# Side-chain replacements in a minibinder against Frizzled-9

The surface covered by this binder lies on the FZ domain of human Frizzled-9, a Wnt receptor. It is mostly helical, with small alanines and acidic glutamates beside a group of aliphatic and aromatic side chains.

Target sequence: RGAAPCQAVEIPMCRGIGYNLTRMPNLLGHTSQGEAAAELAEFAPLVQYGCHSHLRFFLCSLYAPMCTDQVSTPIPACRPMCEQARLRCAPIMEQFNFGWPDSLDCARLPTRNDPHALCMEA

Starting minibinder, 65 residues: MTEEEKKLLKKINDFLEKEMSGALSKEKREELGKRLAFFALFKLKLGKESDEIFEEAKKIAEMYA

Here is the predicted structure of the unmutated complex.
């Protein structure tokens, strides 16, 4: 159950987001970038709509979390980043009778005040 | 829902049931069907063509295989 080595980000949506390395599994349980990419593609229309300017980065931080040889665990988004994405984008999803997905539940992410968990802020 | 929306969602669900049953469990097909419903309805609202959306949904589903 140890961390896989860092691998280059191969998910097209996540190229050029500010880091080039990721690892699997991610916090969502995907064991490969291909598996992660499939689920991430379902959000492409929401990203293209532009309900939140950092939605792409936020999603990529969960689906292809940043990896560095200096830290043994994946580095996810911080909870405030998730909360902003939810605040801006959940109303759009609710127009179609979809709640904010359980996979994007912000409670699973570290707060910025957690001394034992690194996380990314936008 | 409009008739166009119902038709599109039916096409997607039929595809999952008929073509993906060998690759995905029933539970995963049902879960994916709900997520692709959001994908499809949102794309229709953005003015995209139903046939184009269906082909995109098929490609997404096939990525899970």
């Amino acid at each position: 159950r140890g961390a896989a080595p860092c691998q280059a980000v191969e998910i097209p949506m996540c190229r050029g987001i500010g880091y080039n390395l990721t690892r699997m599994p991610n916090l969502l349980g995907h064991t490969s970038q291909g598996e992660a990419a499939a689920e991430l593609a379902e959000f492409a229309p929401l990203v293209q709509y532009g309900c939140h300017s950092h939605l792409r980065f936020f999603l990529c931080s969960l689906y292809a979390p940043m990896c560095t040889d200096q830290v043994s665990t994946p580095i996810p988004a911080c909870r405030p980043m998730c909360e902003q994405a939810r605040l801006r984008c959940a109303p759009i999803m609710e127009q179609f009778n979809f709640g904010w997905p359980d996979s994007l539940d912000c409670a699973r992410l570290p707060t910025r005040n957690d001394p034992h968990a690194l996380c990314m802020e936008a | 829902m409009t008739e166009e929306e119902k038709k599109l969602l039916k096409k997607i669900n039929d595809f999952l049931e008929k073509e993906m049953s060998g690759a995905l469990s029933k539970e995963k097909r049902e879960e994916l069907g709900k997520r692709l419903a959001f994908f499809a309805l949102f794309k229709l609202k953005l003015g995209k063509e139903s046939d184009e959306i269906f082909e995109e949904a098929k490609k997404i589903a096939e990525m899970y295989a």

One stretch of the target contributes G34, A37, A38, E39, A41, E42, P45, L46, Q48 and Y49. Another supplies I92, M93 and F96, followed by F98 in a loop.

All structures and outcomes here are computed predictions, untested by experiment. Each candidate is made from the best design so far, the parent sequence, and compared with it.

## Y64N

Replacing Y64 in binder helix 3 with asparagine lowers predicted affinity. A large ring gives way to a small amide, but neither design is placed reliably on the target, so contacts cannot explain the result.

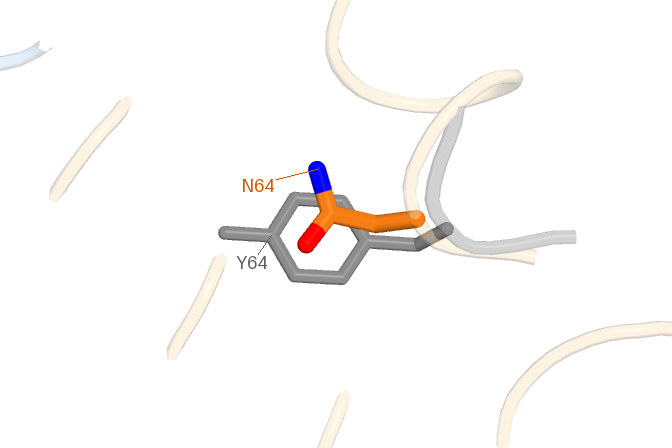
Y64N with the old binder laid onto the new pose, the old side chain gray and the new orange; target residues, otherwise blue, are too distant to appear. Each close-up shows one of several predicted models, with close polar atoms joined by dashes; a bond that most other predictions lack is treated as absent in the text.

## R35N, K45V and M63V

This candidate combines R35N and K45V in helix 2 with M63V in helix 3, and ranks lower. It sheds two positive charges and gains valines, which suit helices poorly, but its docking remains too uncertain to identify a cause.

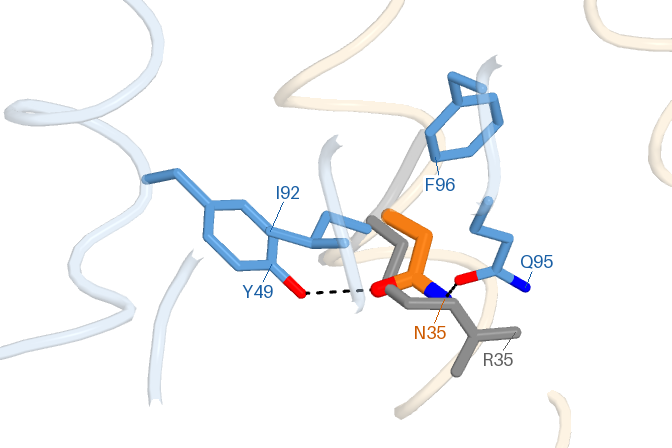
R35N with target Y49, I92, Q95 and F96, the old binder overlaid on the new pose.

## R35N, K45Q and M63W

Computed binding also goes down with R35N, K45Q and M63W. A neutral amide at binder position 45 and a bulky ring at 63 yield no dependable interface to interpret.

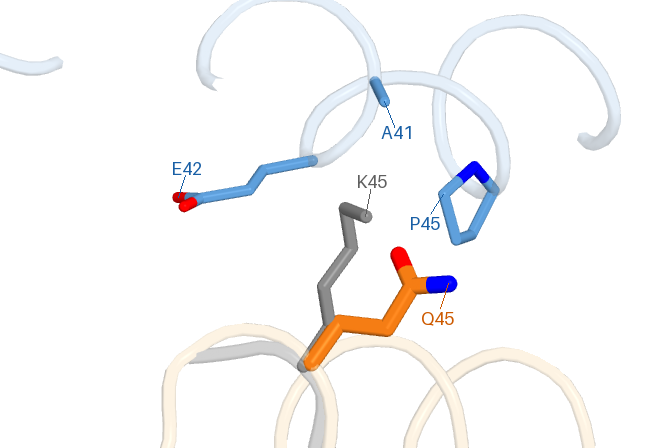
K45Q with target A41, E42 and P45, the old binder overlaid on the new pose.

## R35Y, F38Y and F42L

Together, R35Y, F38Y and F42L are predicted to impair binding. They redistribute aromatic rings along binder helix 2, with the placement on the target still unresolved.

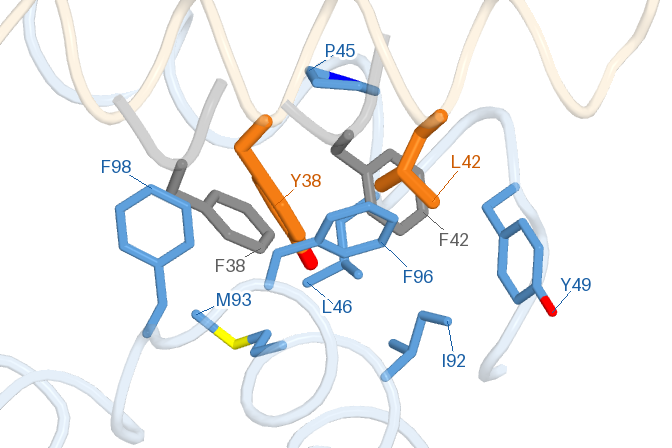
F42L and F38Y among target P45, L46, Y49, I92, M93, F96 and F98.

## F38Y, L41V and K43G

Predicted affinity decreases with F38Y, L41V and K43G. Valine and glycine may destabilize binder helix 2, though there are no trustworthy contacts to check.

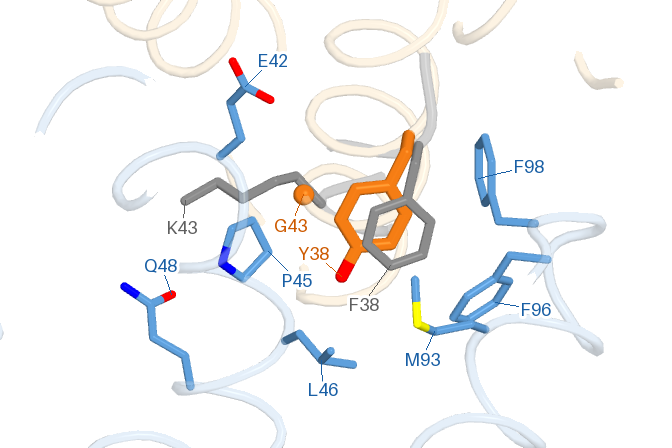
F38Y and K43G with target residues including E42, P45, M93 and F96.

## R35N, M63I and Y64F

The candidate carrying R35N, M63I and Y64F ranks lower. It loses a charge and a hydroxyl and gains a branched side chain, without settling into a clear orientation. The starting design remains the parent sequence.

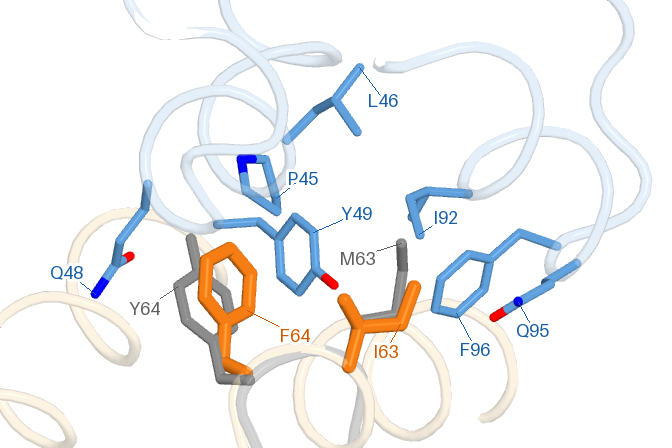
Y64F and M63I with target residues including P45, Y49 and F96, the old binder overlaid on the new pose.

## K45F

With K45F alone, predicted affinity increases greatly. The lysine version has no reliable placement, whereas the new F45 in binder helix 2 rests against target Y49 and F96. A phenyl ring can cover these aromatic neighbours without the cost of burying a charge, which probably anchors the helix. Valine and glutamine offer no such ring, although they appear only alongside other replacements. K45F is carried forward.

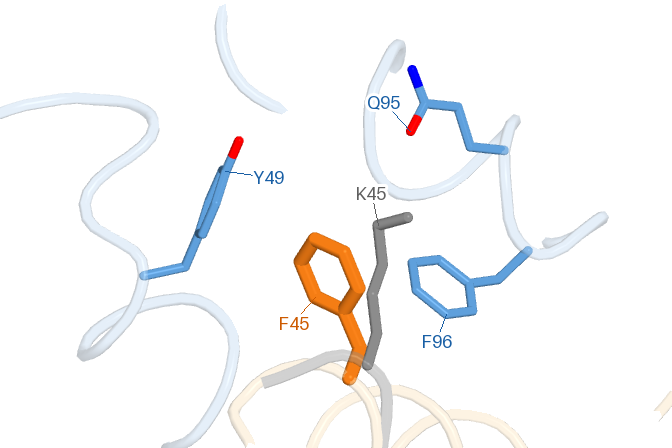
K45F beside target Y49, Q95 and F96.

## R35K, K43E and Y64N

Computed binding goes down sharply with R35K, K43E and Y64N. In the parent sequence, R35 forms a salt bridge with target E42, and K43 lies against target P45. Binder Y64 contacts target A38 and E39, hydrogen bonding to the E39 backbone and to E42.

The candidate loses its defined placement. Asparagine is probably too short to reproduce the tyrosine's bonds, and glutamate adds negative charge near an acidic surface, but the individual effects cannot be separated.

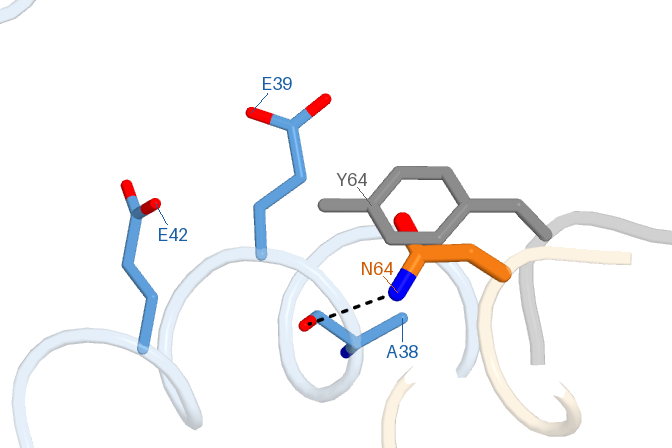
Y64N beside target A38, E39 and E42.

## N13D

N13D, in binder helix 1, is predicted to impair binding. Neither side chain keeps contact with the target. Binder R35 gains a contact with target F98, which does not account for the decline.

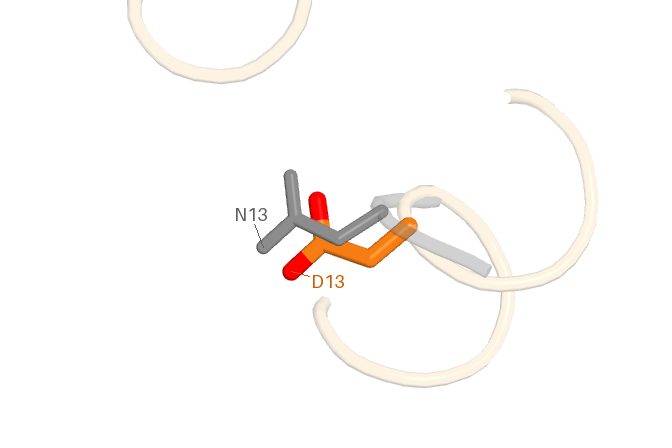
N13D, with no target residue close enough to draw.

## E27K, F39H and F42M

Predicted affinity is far lower after E27K, F39H and F42M, all in helix 2. In the parent sequence, E27 makes no lasting target contact, while F39 lies against target E42 and P45. Binder F42 nestles among target P45, L46, Y49, I92 and F96.

The candidate no longer docks reliably. A more polar histidine and a flexible methionine plausibly fill this largely nonpolar surface less well than the phenyl rings.

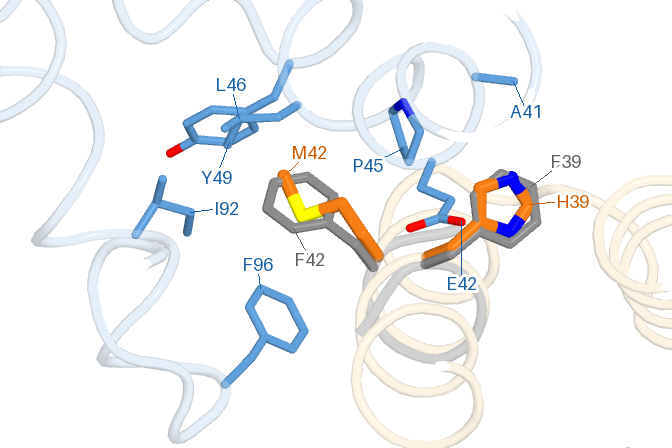
F42M and F39H with target A41, E42, P45, L46, Y49, I92 and F96.

## N13D, K18E and E56D

Combining N13D and K18E in helix 1 with E56D in helix 3 is predicted to improve binding. None of these positions holds a target contact before or after, so the interface offers no direct explanation. Since N13D alone ranks lower, the gain presumably depends on one or both of its companions, or on the combination. All three enter the parent sequence.

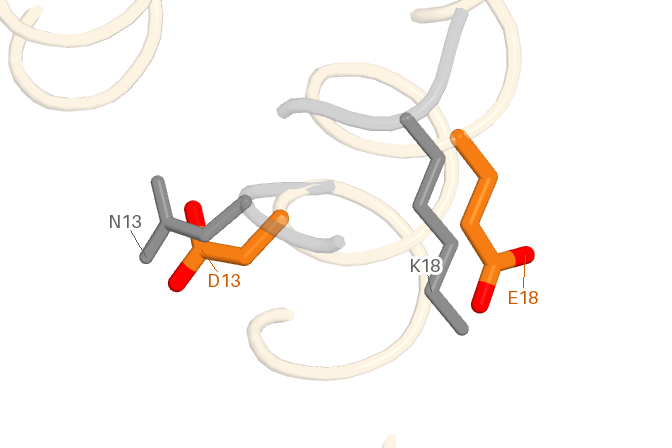
N13D and K18E, with no target residue near enough to show.

## A23V

A23V, in a binder loop, lowers predicted affinity. Neither residue consistently reaches the target, although binder F45 gains a contact with target I92. The branched valine may fit the loop less comfortably; the contacts leave the cause open.

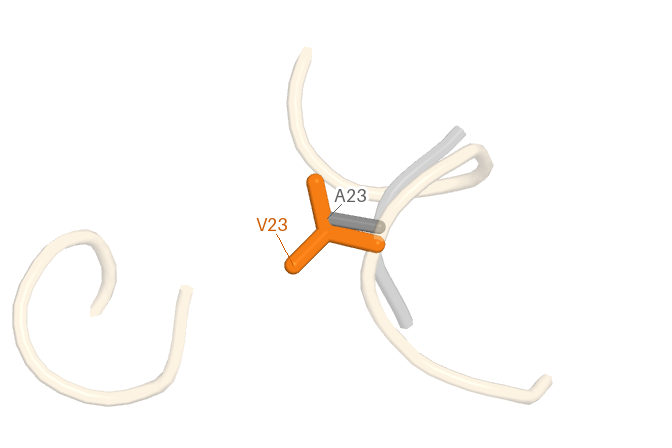
A23V, with no target residue in drawing range.

## R35N, F42Y and Y64N

This candidate, with R35N, F42Y and Y64N, ranks far lower. Its position on the target becomes uncertain. It removes both the arginine and the tyrosine that bond to target E42, and adds a hydroxyl to the ring that sat by target L46, I92 and F96. Lost polar bonds and the cost of burying a hydroxyl could each contribute.

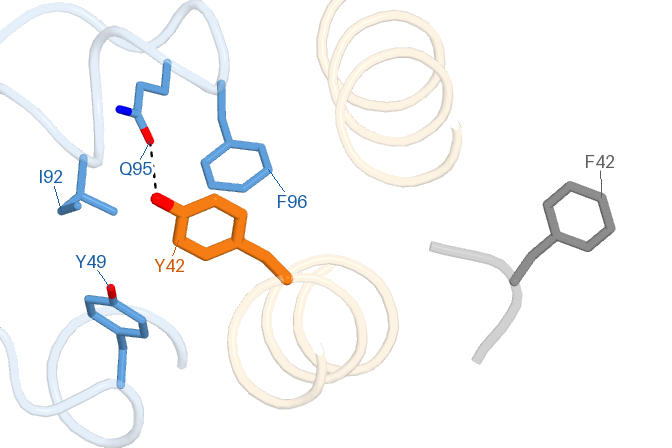
F42Y with target Y49, I92, Q95 and F96, the old binder overlaid on the new pose.

## L46H

The single replacement L46H sends computed binding down steeply. Binder L46, late in helix 2, rests on target P45 and Y49; with histidine, the complex has no dependable arrangement. The proline and tyrosine rings probably favor a nonpolar partner over an imidazole that needs hydrogen bonds.

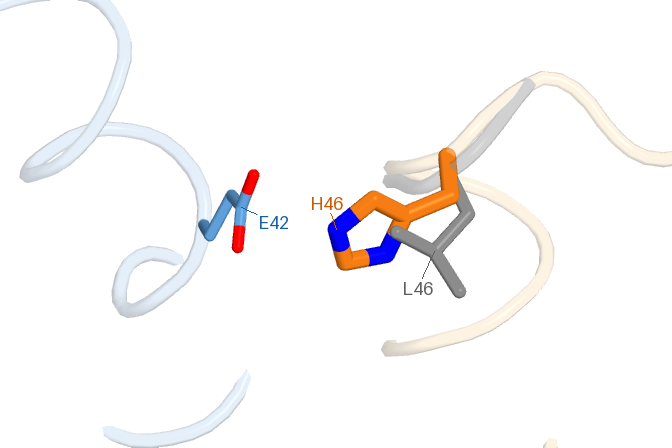
L46H with target E42, the old binder overlaid on the new pose.

## E62F

Predicted affinity decreases greatly with E62F in binder helix 3. Neither side chain engages the target steadily, but binder Y64 loses its hydrogen bond to the backbone of target E39. The new ring may shift the end of the helix, disturbing the interface indirectly.

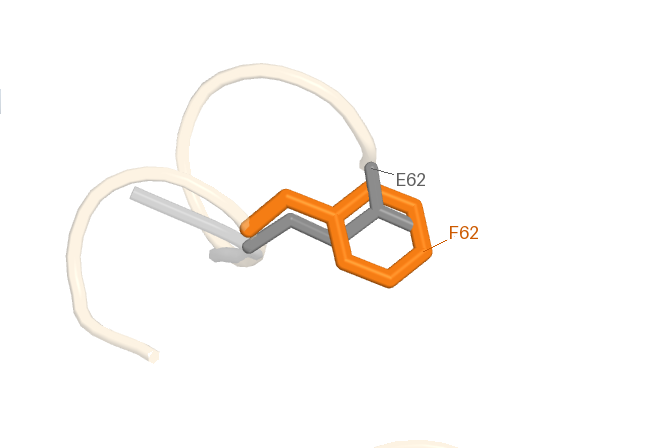
E62F, with no target residue close enough to appear.

## K28E, K43S and S50A

Predicted affinity is far higher with K28E and K43S in helix 2 and S50A in helix 3. Binder K43 leans on target P45, which the shorter serine only grazes. Positions 28 and 50 have no persistent target contact in either design.

These contacts do not explain the gain. Alanine may stabilize its helix, and removing lysines may ease repulsion within the binder, but no single replacement can take the credit. This candidate becomes the parent sequence.

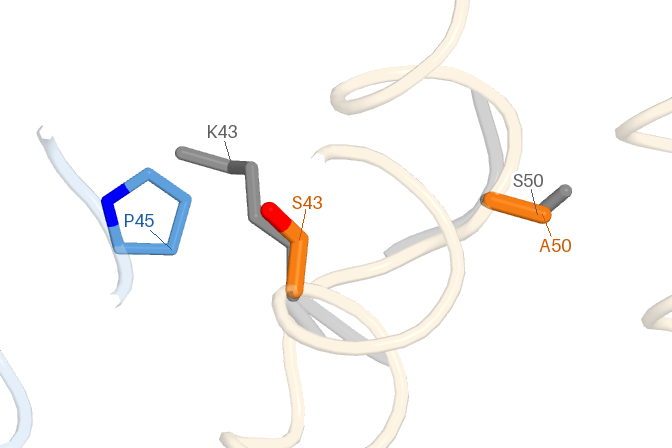
K43S and S50A, shown with target P45.

## K34I

K34I in helix 2 leaves predicted affinity about the same. Both side chains merely brush target F98, while binder L41 loses its contact with target F96. Position 34 seems too peripheral for added hydrophobicity to pay, and the lysine stays.

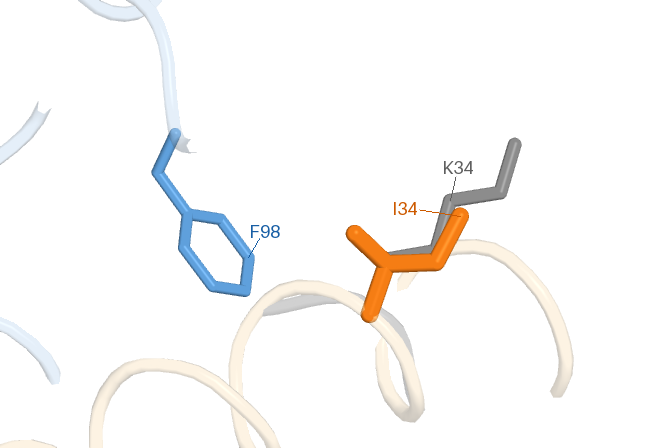
K34I beside target F98.

## K7E, S43W and E49D

With K7E, S43W and E49D, computed binding is essentially unchanged. Binder positions 7, in helix 1, and 49, in a loop, have no stable target contact before or after. Where S43 skims target P45, tryptophan spreads across target A44, P45 and Q48. Either the extra packing adds little or the other replacements offset it. The parent sequence is retained.

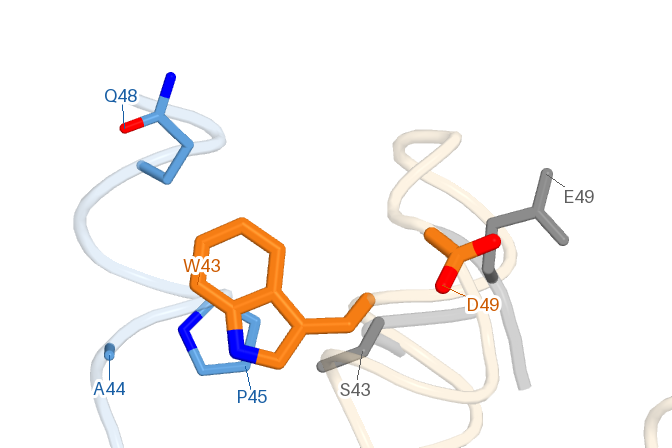
S43W and E49D, shown with target A44, P45 and Q48.

## The final design and what the target favors

The best design carries N13D, K18E, K28E, K43S, K45F, S50A and E56D. It ranks far higher than the start, and its interface is predicted with confidence.

Final sequence: MTEEEKKLLKKIDDFLEEEMSGALSKEEREELGKRLAFFALFSLFLGKEADEIFEDAKKIAEMYA

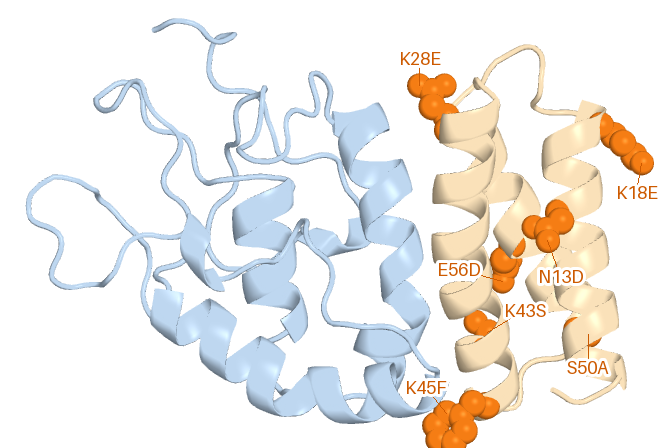
The final complex, with the target pale blue, the binder pale orange and side chains that differ from the start as orange spheres.

The predictions favor an aromatic and aliphatic face on binder helix 2. F45, against target Y49 and F96, and L46, against target P45, Q48 and Y49, have the clearest support from single replacements. Binder F42 spans both stretches of the site. Around it, binder F38 covers target M93, F96 and F98, binder F39 meets target E42 and P45, and binder L41 touches target F96.

Beside this patch, the favored designs give target E42 a positive partner, binder R35, and a long hydrogen-bonding one, binder Y64, which also reaches the backbone of target E39. Nonpolar I60 and M63 on helix 3 cover the target's alanines, with I60 on A41 and M63 on A37 and A38.

The predictions argue against charged or polar residues at binder positions 45 and 46, and against phenylalanine at 62. Less directly, grouped replacements discourage changing R35, F38, F39, F42 or Y64. Residues outside the interface also affect predicted affinity, and an added contact does not by itself raise it.